Interviewer: The target is the archaeal ParE toxin of the parDE type II toxin-antitoxin system: MFALQLSRTAQRALDKLPPNIARKIFTHLEELKRDPYRPRPLVDIAPVAGSENMYRLRVGKLRVEYEVDEKINIIKLLKIFSKKRKSDYR

The starting nanobody, numbered sequentially: QVQLQESGGGLVQPGGSLRLSCAASGLIDEILSMSWYRQAPGKERELVATTSFITGSTQYADSVKGRFTISRDNAKNTVSLQMNSLKPEDTAVYYCNLQAFVGGRFRQYWGQGTQVTVSS

Modelled complex:
């Protein structure tokens, strides 16, 4: 099991979310803490391209980027963001 | 206002035991986890033990496995750390950490720390 650590960026993003959305994210994160590498119900994850230790968790339209530090058993949340509408790139 | 009250630190001889407690008070919507960290002088703060109030899972740093036991009392919003077979390298300030929803928002709180000194 891992403990969560939030970057300042992730904390600020989380504080801007509606409370019910924040709670939904933490339902997923509590299950992620048991095994941050294995995809499963509530844990819709993939590696971030070009990184060996960064992953992205999907929760609805939200994305949580994290890295895993196995030496100290920490999952560090780096960013929390919504996928902007397919944005101007289509 | 949420506060963490740590207790149980002190001076013990090698091989001795201590029990730390941390009680969370104030208006808390839901506790997600409580953890113990420690920091020795000149070193980074490290995770010692953690327990999830949601899943019931516990985990320990390799250096304390088999010697330390974290336990929780959901009715009192309290976590304890039973520390047995203490060694000089366990000397540090021990900090309680709370992750919880407070006022509908995720918040993290740290205690002020309690000194544990293992010395002959």
């Amino acid at each position: 099991m891992f403990a969560l650590q939030l970057s300042r960026t992730a904390q600020r993003a989380l504080d801007k979310l509606p409370p019910n959305i924040a709670r939904k994210i933490f339902t997923h994160l509590e299950e992620l803490k048991r095994d941050p590498y294995r995809p499963r119900p509530l844990v819709d994850i993939a590696p971030v391209a070009g990184s060996e230790n960064m992953y992205r968790l999907r929760v609805g339209k939200l994305r949580v980027e994290y890295e895993v530090d196995e030496k100290i058993n920490i999952i560090k949340l780096l960013k929390i963001f919504s996928k902007k509408r397919k944005s101007d790139y289509r | 206002q949420v506060q963490l009250q740590e207790s149980g630190g002190g001076l013990v001889q090698p091989g001795g035991s201590l029990r730390l407690s941390c009680a969370a008070s104030g208006l808390i919507d839901e506790i997600l986890s409580m953890s113990w960290y420690r920091q020795a002088p000149g070193k980074e703060r490290e995770l010692v033990a953690t327990t999830s109030f949601i899943t019931g899972s516990t985990q320990y740093a390799d250096s304390v496995k088999g010697r330390f036991t974290i336990s929780r009392d959901n009715a009192k919003n309290t976590v304890s750390l039973q520390m047995n077979s203490l060694k000089p390298e366990d000397t540090a300030v021990y900090y309680c950490n709370l992750q919880a929803f407070v006022g509908g928002r995720f918040r993290q709180y740290w205690g002020q720390g309690t000194q544990v000194t293992v010395s002959s």

Designer: All structures and binding effects here come from computer prediction, not laboratory measurement.

Interviewer: The binder's Gln108, in CDR3, grazes target Leu4. Will phenylalanine in its place strengthen engagement?

Designer: No, predicted engagement is far weaker, with no reliable pose. A bulky ring may fit poorly beside that target strand. The starting design remains our template, the best so far.

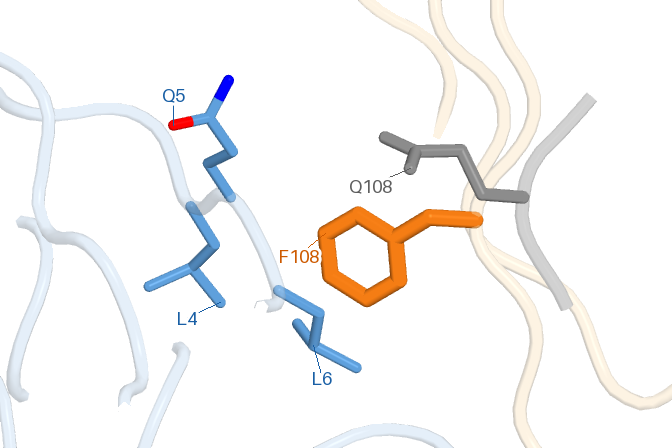
Phenylalanine in place of Gln108 near target Leu4, Gln5 and Leu6, with the old side chain gray, the new orange and the target blue. Dashes in these pictures mark polar contacts in a single prediction; the text follows the consensus of the predictions, so the two can differ.

Interviewer: CDR1's Asp29 lightly touches target Arg23. How does alanine there rank against the template?

Designer: Below it in predicted binding. Alanine makes no lasting contact, and probably gives up a useful attraction to the arginine.

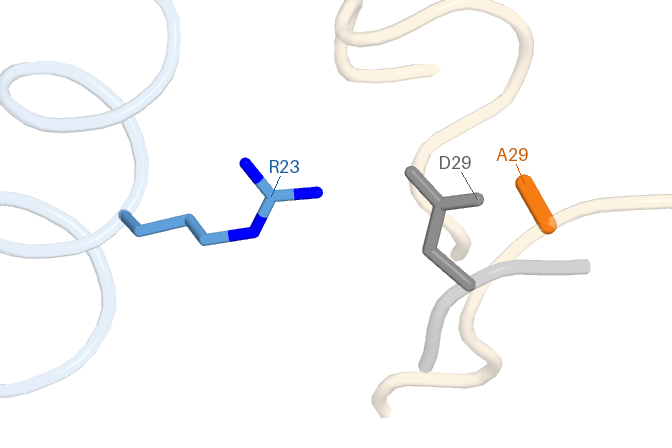
Alanine in place of Asp29, with target Arg23.

Interviewer: CDR3's Arg105 hydrogen-bonds to the backbone of target Leu17. Would you expect leucine there to help?

Designer: No, modelled engagement seems unaffected, so arginine stays. Leucine rests against target Asp15, perhaps offsetting the lost bond.

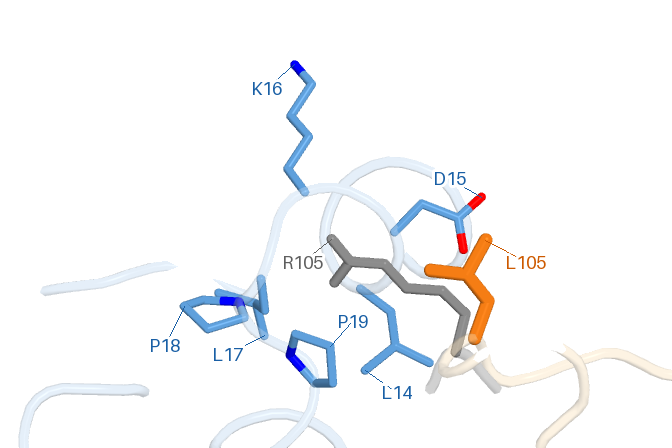
Leucine in place of Arg105, with target Leu14 through Pro19.

Interviewer: CDR2's Thr58 has no stable target contact. Is serine there likely to reinforce the interaction?

Designer: Yes, greatly, by prediction, and this becomes the template. Serine only brushes target Met1, which hardly explains so large a gain.

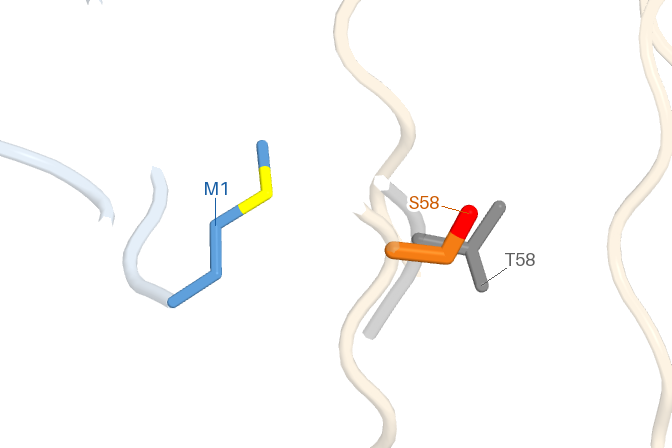
Serine in place of Thr58, with target Met1.

Interviewer: CDR3's Phe101 lies against target Ala22, Arg23 and Phe26. Does arginine there weaken the interaction?

Designer: Yes, severely in the prediction, which finds no dependable pose. The replacement presumably sacrifices aromatic packing and brings positive charge near target Arg23.

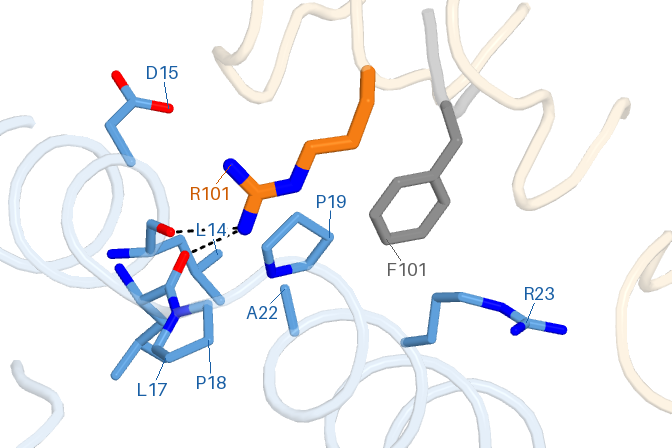
Arginine in place of Phe101, with target residues including Pro19, Ala22 and Arg23.

Interviewer: CDR3's Gln99 hydrogen-bonds to the backbone of target Leu4. Will phenylalanine there make engagement stronger?

Designer: No, it is predicted to be much weaker. The ring meets target Leu6 and Phe26, but the binder shifts. Despite new contacts elsewhere, its Ser52 and Ile54 lose target Glu30, and its Phe101 loses target Phe26. The backbone bond may help position the binder.

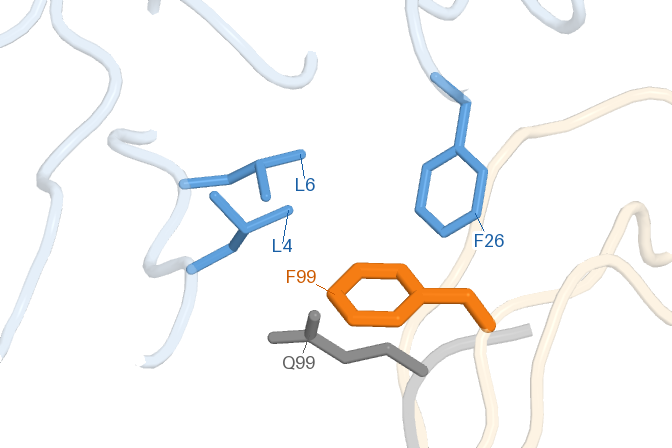
Phenylalanine in place of Gln99, with target Leu4, Leu6 and Phe26.

Interviewer: CDR2's Ile54 sits against target Glu30. Where does leucine in its place rank?

Designer: Below the template in computed binding. Leucine keeps that contact, and the binder adds others with target Met1 and Phe2, so contacts leave the decline unexplained.

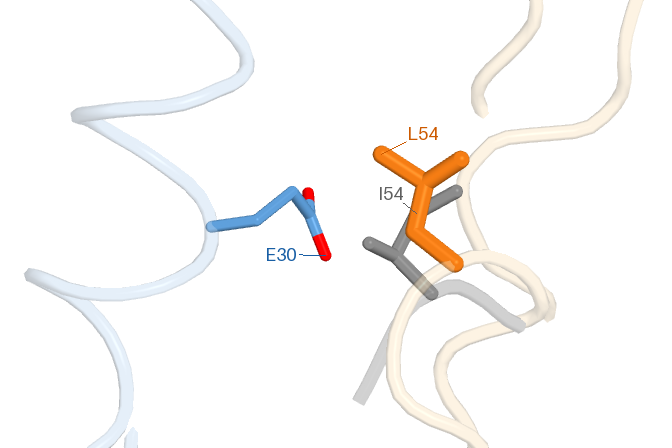
Leucine in place of Ile54, with target Glu30.

Interviewer: Ser52, also in CDR2, hydrogen-bonds to target Glu30. Should methionine there help?

Designer: No, it should hinder engagement badly, and no convincing pose emerges. Methionine lacks the hydroxyl for that bond and may be too large.

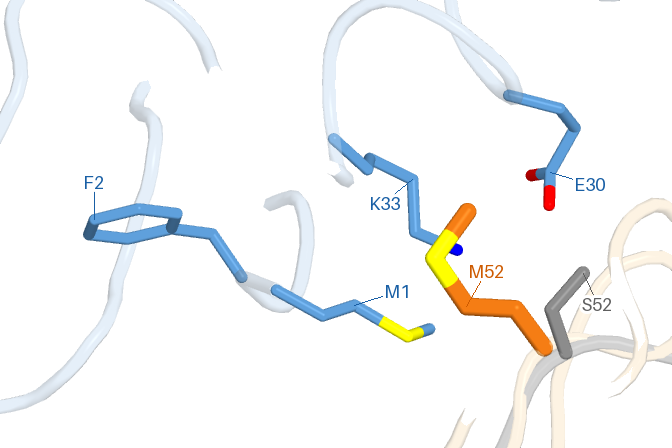
Methionine in place of Ser52, laid onto the earlier pose, with target Met1, Phe2, Glu30 and Lys33.

Interviewer: CDR3's Phe106 nestles against target Leu6, Leu14 and Phe26, and its backbone hydrogen-bonds to target Gln11. Is tyrosine likely to reinforce this?

Designer: No, the modelled interaction is heavily undermined. Those contacts survive, while the binder's Gln108 gains a bond to the target backbone and its Arg105 loses one. The added hydroxyl may be costly in so hydrophobic a patch.

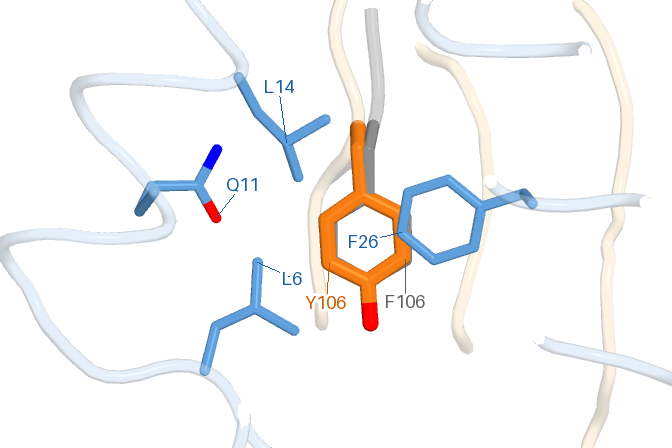
Tyrosine in place of Phe106, with target Leu6, Gln11, Leu14 and Phe26.

Interviewer: In this template, the binder's Arg105 hydrogen-bonds to the backbone of target Asp15. Does serine there weaken binding?

Designer: Yes, predicted binding drops sharply. Serine scarcely reaches Asp15 and the pose moves. The binder's Phe106 loses its bond to target Gln11, and its Arg107 loses a salt bridge to Asp15. Since leucine was tolerated earlier, serine may simply be too short.

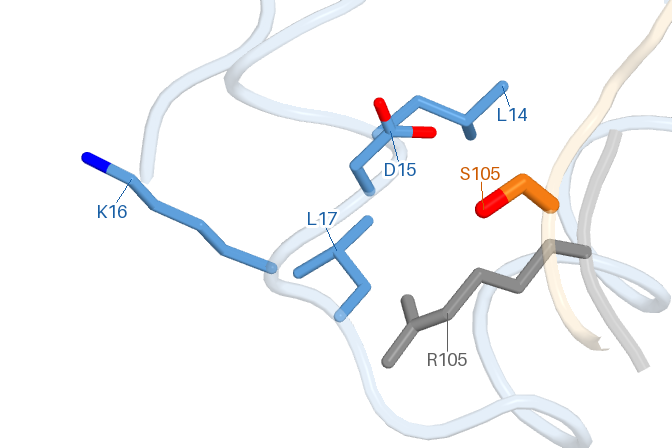
Serine in place of Arg105, with target Leu14 through Leu17.

Interviewer: CDR1's Ser33 just touches target Lys33. Will proline in place of Ser33 strengthen engagement?

Designer: No, computed engagement is far weaker, without a trustworthy pose. Proline removes a backbone hydrogen-bond donor and may distort the end of CDR1.

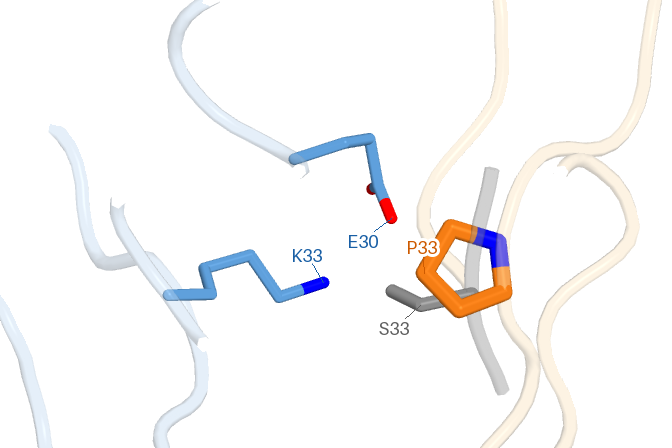
Proline in place of Ser33, with target Glu30 and Lys33.

Interviewer: CDR3's Gly104 skims target Pro19. How does tryptophan there rank?

Designer: Level with the template in prediction, so glycine stays. The ring lies against target Pro19 and Arg23, suggesting there is room but little to gain.

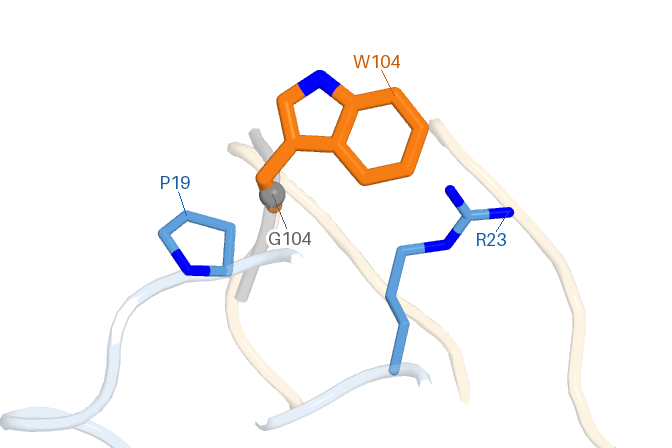
Tryptophan in place of Gly104, with target Pro19 and Arg23.

Interviewer: CDR2's Ser57 makes glancing contact with target Met1 and Arg34. Would you expect aspartate there to help?

Designer: Yes, it should help, and it joins Ser58 in the template. Aspartate packs against Met1 and forms a salt bridge with Arg34, and the binder's Thr50 also meets Met1. The charge pairing is the likely benefit.

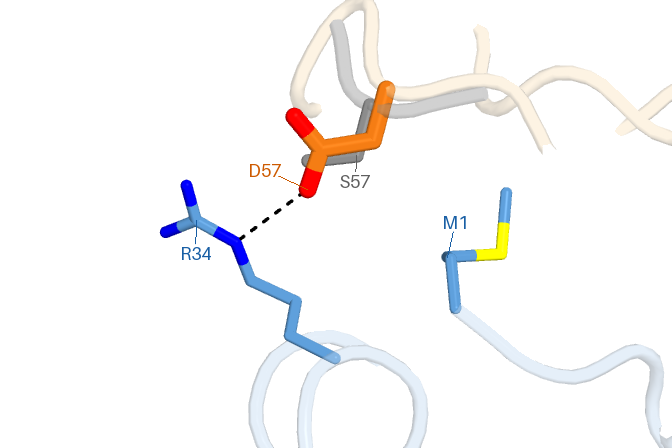
Aspartate in place of Ser57, with target Met1 and Arg34.

Interviewer: Back at the binder's Gly104, grazing target Pro19, is arginine likely to reinforce the interaction?

Designer: No, the prediction is far worse, with no credible pose. Tryptophan fit the previous template, so charge seems a likelier cause than size, with target Arg23 nearby.

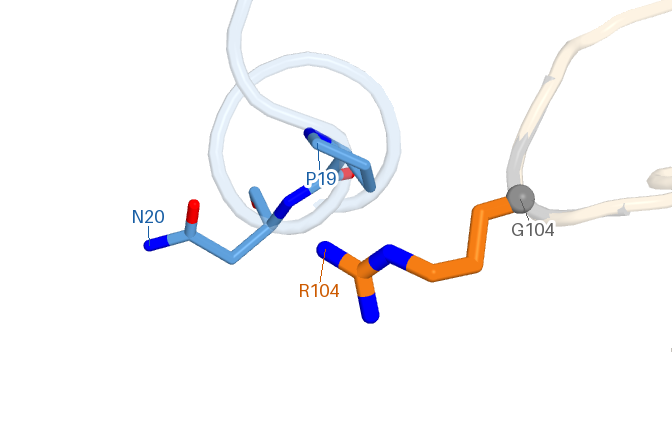
Arginine in place of Gly104, laid onto the earlier pose, with target Pro19 and Asn20.

Interviewer: The binder's Ile54 still rests on target Glu30. Does leucine there weaken this newer template?

Designer: Yes, greatly, as modelled. Leucine only grazes target Phe26 and Glu30, and the binder's framework Leu47 loses target Ile74. Both rounds suggest that isoleucine's branching near the backbone fits better.

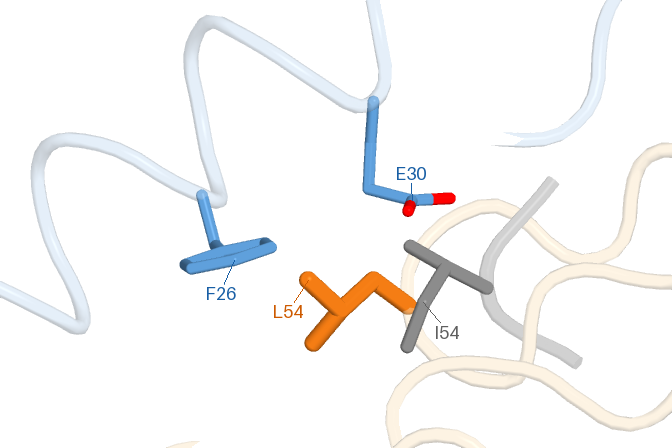
Leucine in place of Ile54, with target Phe26 and Glu30.

Interviewer: Will methionine in place of the binder's Gln99, which bonds to target Leu4's backbone, strengthen engagement?

Designer: No, expected engagement is much weaker, and the pose is uncertain. Methionine is similar in size but, like phenylalanine, lacks the amide, which points to the hydrogen bond.

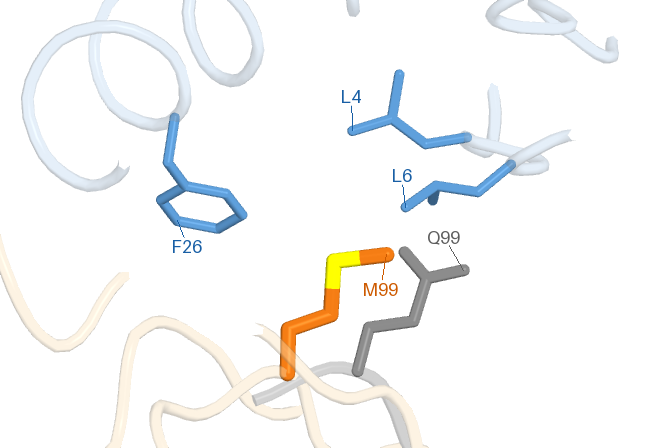
Methionine in place of Gln99, with target Leu4, Leu6 and Phe26.

Interviewer: The binder's Asp57 contacts target Met1 and pairs with target Arg34. How does proline there rank?

Designer: Far below the template in prediction. Proline touches Arg34 and hydrogen-bonds to it through the backbone, but the salt bridge goes and the binder moves. Serine was also uncharged, so proline's rigidity probably adds to the cost.

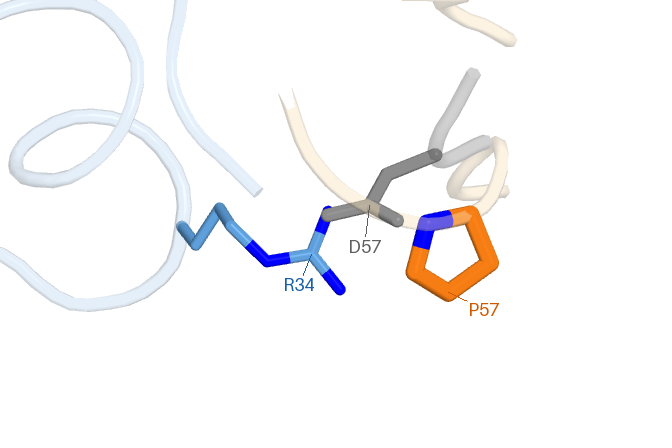
Proline in place of Asp57, with the old binder laid onto the new pose and target Arg34 shown.

Interviewer: The binder's Arg105 now bonds to the backbones of target Asp15 and Leu17. Should tryptophan there help?

Designer: No, it should hinder engagement greatly. Tryptophan leans on Asp15 without either bond. Leucine managed without them on the starting design, so the broad, rigid ring may be the trouble.

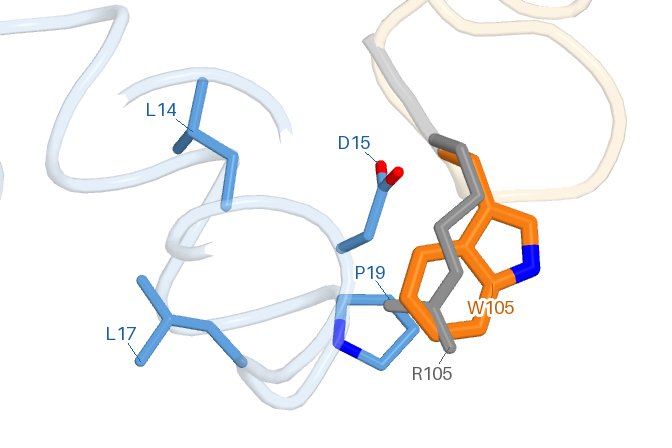
Tryptophan in place of Arg105, with target Leu14, Asp15, Leu17 and Pro19.

Interviewer: CDR1's Leu32 packs against target Phe26. Is isoleucine there likely to reinforce the interaction?

Designer: Yes, the prediction improves, and isoleucine is kept. It touches both Phe26 and Glu30 of the target, and the binder's Thr55 reaches Glu30 too. The binder's Leu47 trades target Asn73 and Ile74 for Met1. The altered branching plausibly fits this helix more snugly.

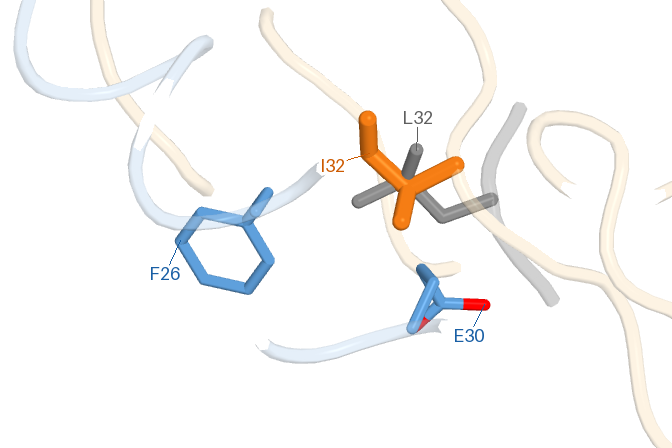
Isoleucine in place of Leu32, with target Phe26 and Glu30.

Interviewer: Which design is best overall?

Designer: The one with Ile32, Asp57 and Ser58, which has a confidently modelled interface and far better predicted binding than the start: QVQLQESGGGLVQPGGSLRLSCAASGLIDEIISMSWYRQAPGKERELVATTSFITGDSQYADSVKGRFTISRDNAKNTVSLQMNSLKPEDTAVYYCNLQAFVGGRFRQYWGQGTQVTVSS

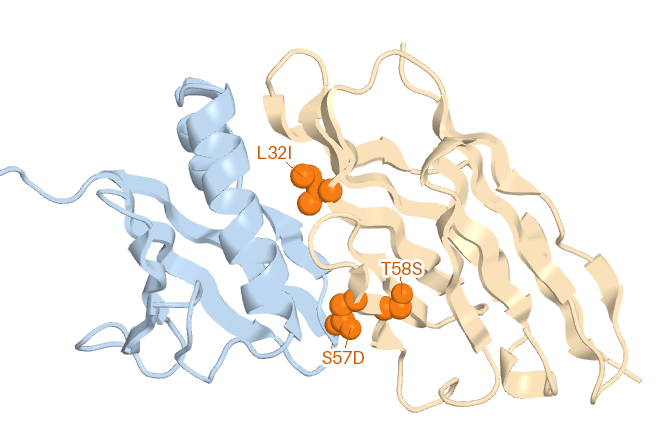
The final complex, with the target pale blue, the binder pale orange and the changed side chains as orange spheres.

Interviewer: What does this target want from a binder?

Designer: The predictions favor a hydrophobic center, with the binder's Phe101, Phe106 and Ile32 around target Phe26. They favor polar anchors beside it: Gln99 for target Leu4's backbone, and a small Ser52 for target Glu30, with Ile54 packed alongside. Charges should complement the target, with the binder's Asp29 and Glu30 facing target Arg23, Asp57 facing target Arg34, and Arg107 facing target Asp15. Serine is preferred at binder position 58, for unclear reasons, and arginine or possibly leucine at 105.

On the binder, the predictions argue against arginine at 101 or 104, hydrophobic replacements at 52, 99 or 108, proline at 33 or 57, leucine at 54, serine or tryptophan at 105, and an added hydroxyl at 106.